# Tuning a nanobody against an Hsp90 activator homologue

The target is an Activator of Hsp90 ATPase homologue 1/2-like C-terminal domain-containing protein from the Alteromonas/Salinimonas group.

Target sequence, possibly a single domain of the protein: MNNLSFHQSFSMPLTRLFNCFCKTELLVQWFMPEDMQLKYVVLDVREGAEFEMVFINEYGEMARRYTGEFAQVRANEQLLFTLKLDEGYESSVDVRFESVDSRSSTLHLNHEGLEGAEQIAFARAQWLARFDRLAKLTGLSEAS

Starting nanobody, numbered sequentially along the chain: EVQLVESGGGLVQAGGSLRLSCVASGINIGSANMAWYRQPPGNERDWVATIYSSRTYYADSVKGRFTVSRDNAKNTLYLQMNSLEPEDTATYYCWDANRLIWGQGTLVTVSS

In silico complex, binder last:
Amino acid sequence: MNNLSFHQSFSMPLTRLFNCFCKTELLVQWFMPEDMQLKYVVLDVREGAEFEMVFINEYGEMARRYTGEFAQVRANEQLLFTLKLDEGYESSVDVRFESVDSRSSTLHLNHEGLEGAEQIAFARAQWLARFDRLAKLTGLSEAS
Amino acid sequence: EVQLVESGGGLVQAGGSLRLSCVASGINIGSANMAWYRQPPGNERDWVATIYSSRTYYADSVKGRFTVSRDNAKNTLYLQMNSLEPEDTATYYCWDANRLIWGQGTLVTVSS
Repeated sequence: MNNLSFHQSFSMPLTRLFNCFCKTELLVQWFMPEDMQLKYVVLDVREGAEFEMVFINEYGEMARRYTGEFAQVRANEQLLFTLKLDEGYESSVDVRFESVDSRSSTLHLNHEGLEGAEQIAFARAQWLARFDRLAKLTGLSEAS
Repeated sequence: EVQLVESGGGLVQAGGSLRLSCVASGINIGSANMAWYRQPPGNERDWVATIYSSRTYYADSVKGRFTVSRDNAKNTLYLQMNSLEPEDTATYYCWDANRLIWGQGTLVTVSS
């Protein structure tokens, strides 16, 4: 059983970090793949809701389509959702949020259901790039 | 065509240091999402370190001992390995995450 696990700290309050996953205008700023633009998004963060995000390069020649469903939404505590890229394997992402103090917070992210070294390497690279961009939205964070 | 060529591997005594290089062609390494992986004998490839934008990330097993960096003028990625342990013995690979391209690998052997 292959998985990825991350523990990341951010210079933002817990509620803001959680909202970066839940508010479309924030999410698109850090989740967006390298060298791509948002084509459209359907996002409603509640249990049982499906989501879809489509990104496309500037020439319209390559797209990435992320789909999934929220299995658990616990405000400021946890998001559990499925995630599939294009027609690839469905995987599972469990994000747990914690406050450190009034101005800083952490998340613990587990990504399971990835199959094979290449898929794991790709997902790791995407998450690390996303965390770098997320940290820049609201200030500095400790690199892990 | 994109190519990544690693060099700098060899035999080193435990506690020693070694610097690996990965020379890239066909890409601009300064804007790339680059990583080092290693494959111990008889095992799967393990992530070692990533450099993206101005940030670096390390596997727990190498944190504090290894440093990833790049020289944009030479289009070269580096891995500085200090305080080497026998468990660091592996073939080390450079990887371009954007294009999914691997280098050929360079062997590092750490003797006790």

Every structure and verdict here comes from computer prediction, and none is a laboratory measurement.

## CDR2 and the helix around the target's D132

Step 1. What does R55→V do in the nanobody's CDR2?

Prediction: The calculation strongly disfavors it. In the starting design, R55 rests against the target's D132, a long, positive side chain beside an acidic one. Valine has neither the reach nor the charge, which may be why the variant finds no reliable binding pose.

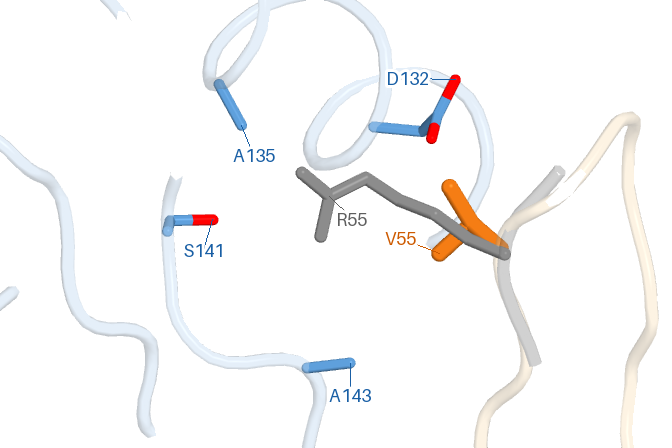
R55→V laid onto the earlier pose near the target's D132 and A135, with the old side chain gray, the new one orange and target residues blue. These views use one predicted model apiece and draw its polar contacts as dashes; some don't hold up in repeat predictions, and the text doesn't count them.

Step 2. How does Y52→R, also in CDR2, fare?

Prediction: It is heavily disfavored. The nanobody's Y52 hydrogen-bonds to the target's E34 and R133 and lies against E34, A129 and D132. Arginine might pair with the acids, but it also brings positive charge toward R133. The model cannot place this variant with confidence.

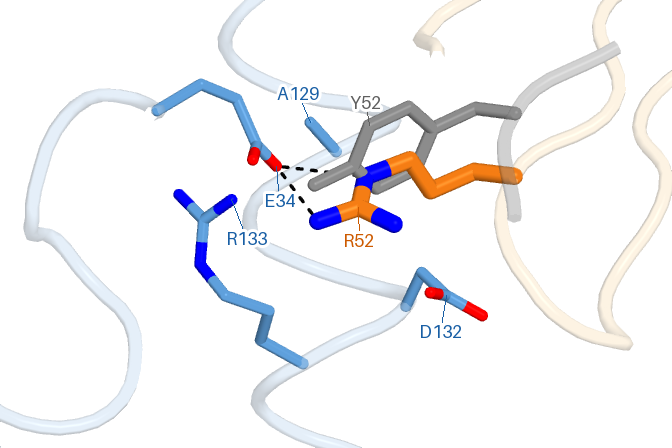
Y52→R with the target's E34, A129, D132 and R133.

Step 3. What about R55→H?

Prediction: This is disfavored, though less severely than valine. Histidine is polar, but shorter than arginine and mostly uncharged, so it is probably a poorer partner for the target's D132. No dependable pose emerges.

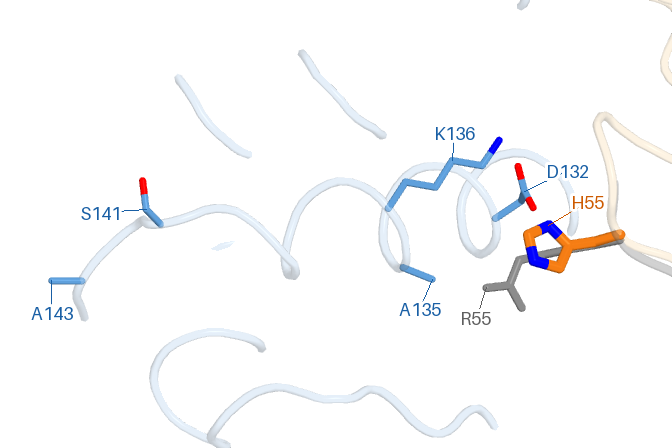
R55→H near the target's D132, A135 and K136.

Step 4. What happens with Y57→Q, further along CDR2?

Prediction: The calculation comes down hard against it. The nanobody's Y57 covers the target's L128 and hydrogen-bonds to that residue's backbone. Glutamine can form hydrogen bonds but offers leucine no broad aromatic face, a plausible reason the pose becomes uncertain.

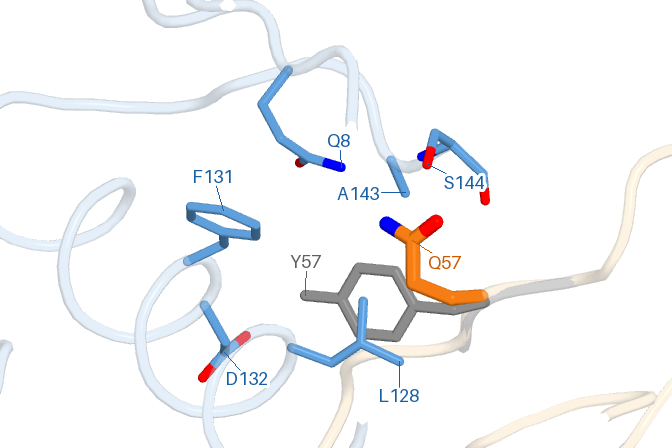
Y57→Q laid onto the earlier pose, with the target's Q8, L128, F131 and D132.

Step 5. How is Y52→Q received?

Prediction: It is strongly disfavored. Glutamine could in principle replace tyrosine's hydrogen bonds to the target's E34 and R133, but the variant has no trustworthy pose. Polarity alone appears insufficient here.

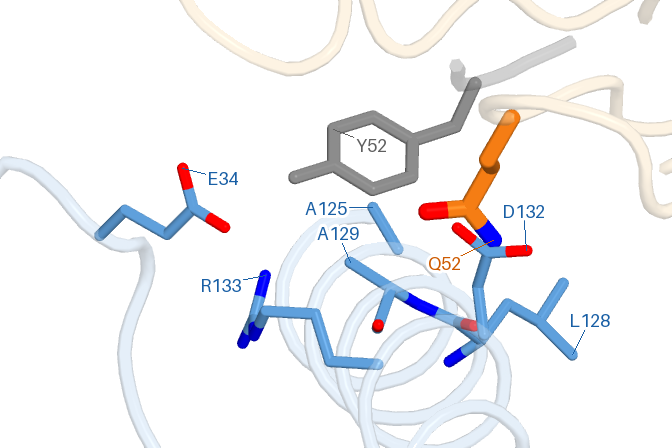
Y52→Q among the target's E34, A129, D132 and R133.

## CDR3 and the CDR2 side of the interface

Step 6. What does A97→Y do in CDR3?

Prediction: The substitution is sharply disfavored. The nanobody's A97 only grazes the target's A125. Tyrosine may be too bulky for that space, although without a credible pose, crowding remains a guess.

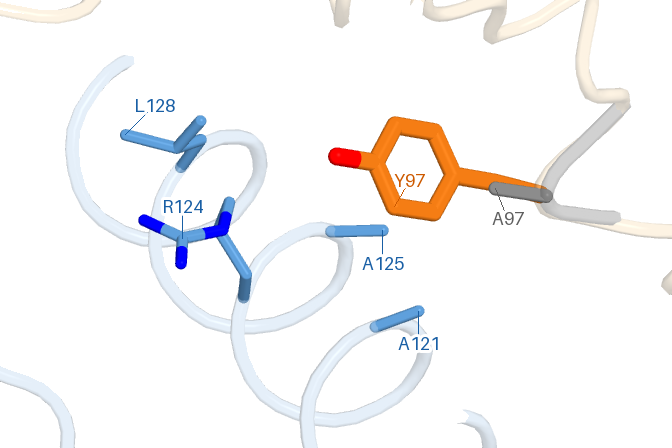
A97→Y laid onto the earlier pose beside the target's A121, R124, A125 and L128.

Step 7. And N98→P, next door?

Prediction: The calculation strongly disfavors it. The nanobody's N98 just brushes the target's E34, too little contact to explain why the pose becomes unreliable. Proline restricts the backbone and may distort this short loop.

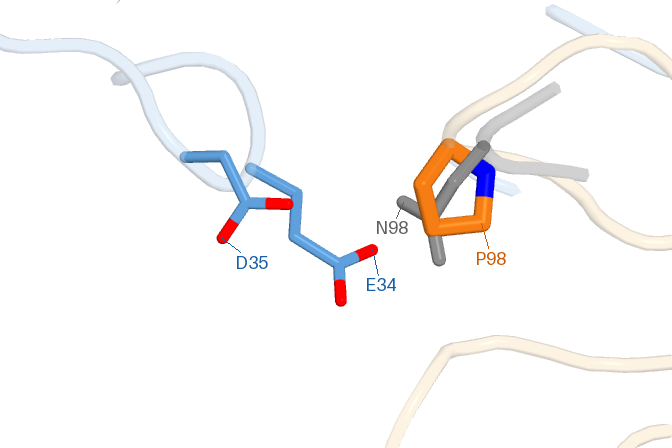
N98→P near the target's E34 and D35.

Step 8. Back in CDR2, what comes of Y52→F?

Prediction: It is disfavored by a wide margin. Phenylalanine keeps the ring but lacks the hydroxyl for hydrogen bonding to the target's E34 and R133, and no convincing pose is found. A large ring may be costly among these charged residues unless it can bond with them.

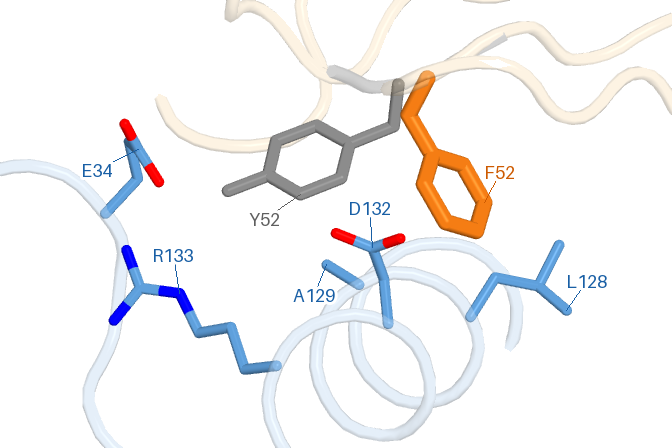
Y52→F with the target's E34, A129, D132 and R133.

Step 9. How does Y57→R compare?

Prediction: This too is heavily disfavored. Arginine replaces the ring lying on the target's L128 with a flexible, charged chain, and the model fails to settle on a pose. Together with the glutamine result, this suggests the site prefers an aromatic surface.

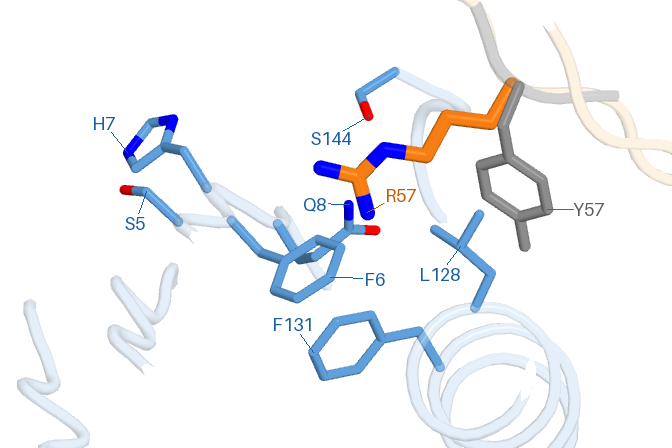
Y57→R laid onto the earlier pose near the target's Q8, L128 and F131.

Step 10. What is the effect of Y58→W in CDR2?

Prediction: The calculation is indifferent. Neither tyrosine nor tryptophan at nanobody position 58 touches the target consistently, so the larger ring seems to have nothing to engage. The starting design remains the running best.

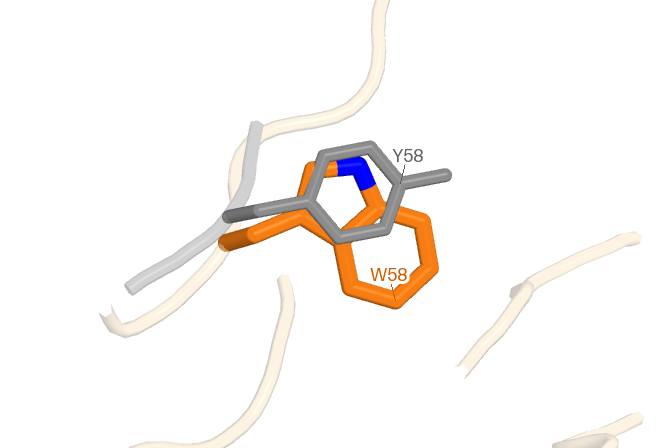
Y58→W, with no target residue close enough to be drawn.

## CDR1 and the target's A125

Step 11. What does N33→Q do in CDR1?

Prediction: It is strongly favored. The nanobody's N33 hydrogen-bonds to the backbone of the target's A125. Glutamine keeps that bond and also nestles against the alanine. Its extra methylene probably lets the same amide group fit the helix more snugly. This variant becomes the running best, and Q33 is carried forward.

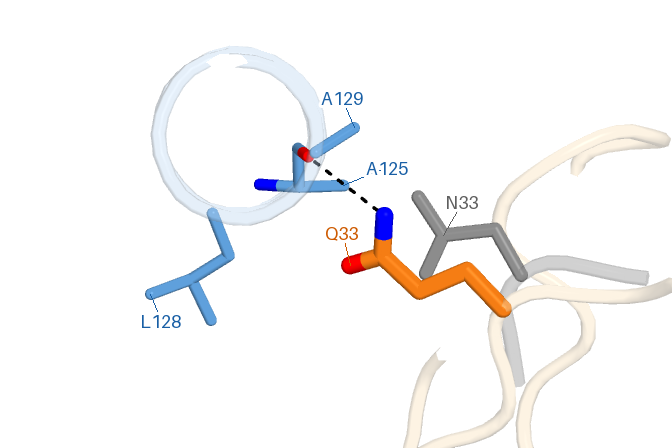
N33→Q beside the target's A125, L128 and A129.

## Around the target's D132 and E34

Step 12. With Q33 in place, how does R55→L fare?

Prediction: The calculation disfavors it. Where arginine leans on the target's D132, leucine hardly reaches it, and the nanobody's S53 also loses its hydrogen bond to the target's K136. Like valine and histidine, leucine lacks arginine's length and steady positive charge, so R55 stays.

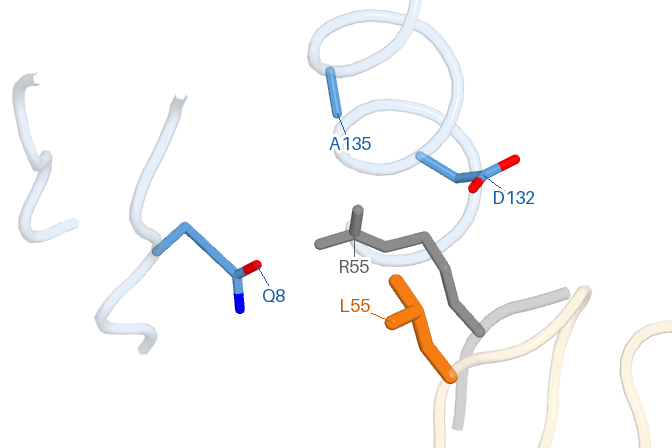
R55→L with the target's Q8, D132 and A135.

Step 13. What about Y52→V?

Prediction: This substitution is favored. In the running best, Y52 hydrogen-bonds to the target's E34 and presses against E34, A129 and D132. Valine keeps only the contact with D132, so the contacts do not explain the gain.

A compact side chain may let the loop sit more comfortably. However, arginine, glutamine and phenylalanine were all tried before Q33 arrived, so size and background cannot be separated. V52 joins Q33 in the running best.

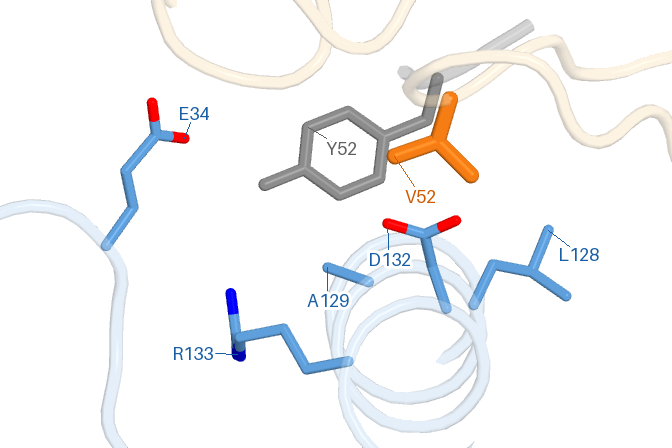
Y52→V among the target's E34, A129, D132 and R133.

Step 14. What happens with N98→R in CDR3?

Prediction: It is disfavored. In the running best, the nanobody's N98 hydrogen-bonds to the target's E34, and arginine trades this for a salt bridge with D35. An exposed charge pair competes with water and restrains a flexible side chain, so it may not repay the exchange. N98 is kept.

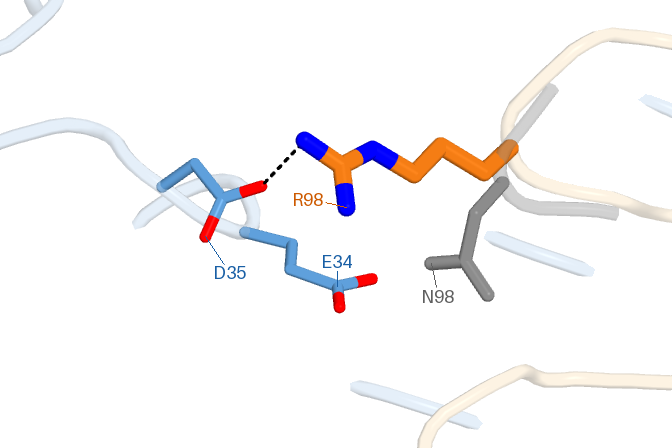
N98→R near the target's E34 and D35.

Step 15. What does S53→G do in CDR2?

Prediction: The calculation neither favors nor disfavors it. Serine's hydrogen bond to the target's K136 disappears, and glycine only skims D132. Meanwhile the nanobody's V52 shifts its contact from the target's D132 to A129. The bond to K136 appears dispensable, but removing it gains nothing, so S53 remains.

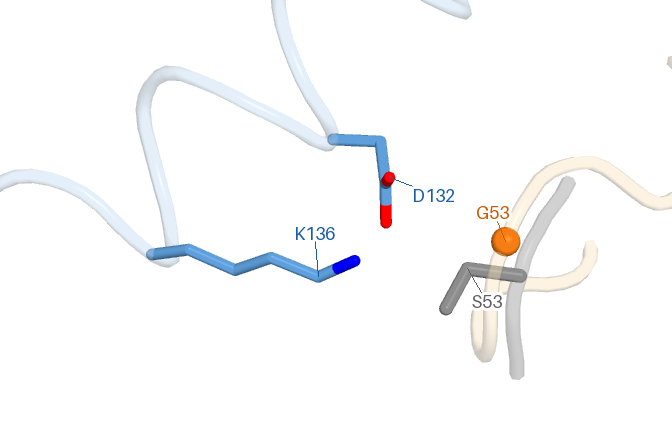
S53→G with the target's D132 and K136.

## Around the target's L128 and A125

Step 16. How is Y57→W received?

Prediction: The calculation favors it. In the running best, Y57 simply lies against the target's L128. Tryptophan keeps that contact, extends onto D132 and hydrogen-bonds to Q8 on a target strand. Its broad ring and NH donor plausibly supply both aromatic cover and a polar link, a combination glutamine and arginine cannot offer.

Elsewhere, the nanobody's S53 gains a hydrogen bond to the target's D132, while N98 loses its bond to E34. W57 is carried into the running best.

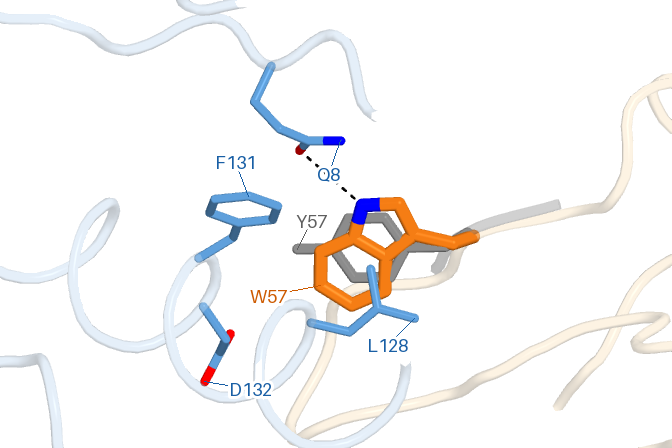
Y57→W with the target's Q8, L128, F131 and D132.

Step 17. What comes of Q33→I in CDR1?

Prediction: It is disfavored. Isoleucine touches the target's A125 and A129, and the nanobody's V52 also picks up A129, but the hydrogen bond to the A125 backbone is gone. Added nonpolar contact apparently cannot replace that bond. Asparagine offers the bond, isoleucine the packing, and glutamine, which stays, offers both.

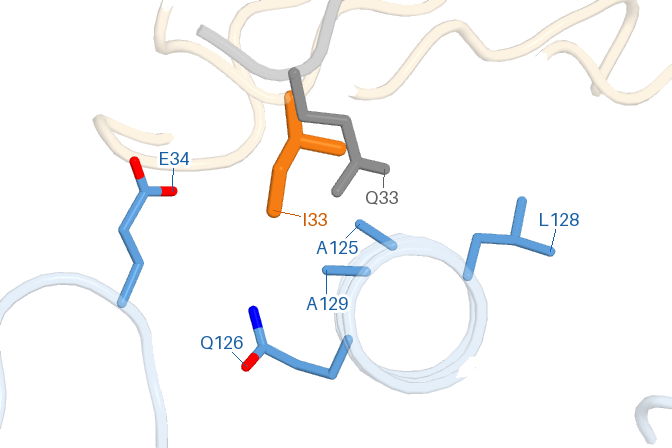
Q33→I beside the target's A125, L128 and A129.

## The resulting nanobody

The best design overall is N33→Q + Y52→V + Y57→W. The calculation strongly favors it over the start and is confident in its interface.

Final sequence: EVQLVESGGGLVQAGGSLRLSCVASGINIGSAQMAWYRQPPGNERDWVATIVSSRTWYADSVKGRFTVSRDNAKNTLYLQMNSLEPEDTATYYCWDANRLIWGQGTLVTVSS

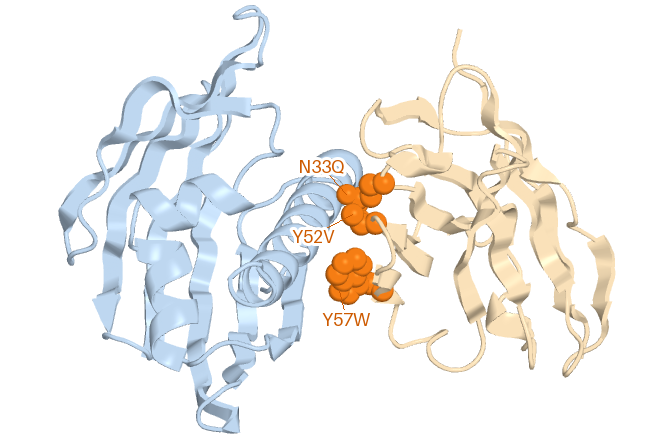
The whole final complex, with the target pale blue, the nanobody pale orange and the side chains that differ from the start as orange spheres.

## What this target wants from a binder

The predictions favor a binder that follows the target's helical surface from A121 to D132. In the final model, the nanobody's Y37 and W95 cover the target's A121, W95 also meets A125, W47 lies against R124, and T50 touches L128. These positions were never varied, so their preferences are untested.

The largest predicted gain comes from glutamine at nanobody position 33, which both packs against the target's A125 and bonds to its backbone. Position 57 favors a large aromatic over the target's L128, with tryptophan also reaching Q8. Position 55 favors arginine, which in the final model forms a salt bridge with the target's D132 despite the like charge of K136 nearby. Compact valine suits position 52, at least alongside Q33, while positions 53 and 58 tolerate the substitutions tried.

The predictions argue against shorter, uncharged side chains at nanobody position 55, flexible polar ones at 57, and isoleucine at 33. They also disfavor arginine, glutamine and phenylalanine at 52 in the starting background, tyrosine at 97, and proline or arginine at 98. A new salt bridge or extra packing is not enough by itself, so each new contact should be weighed against the one it replaces.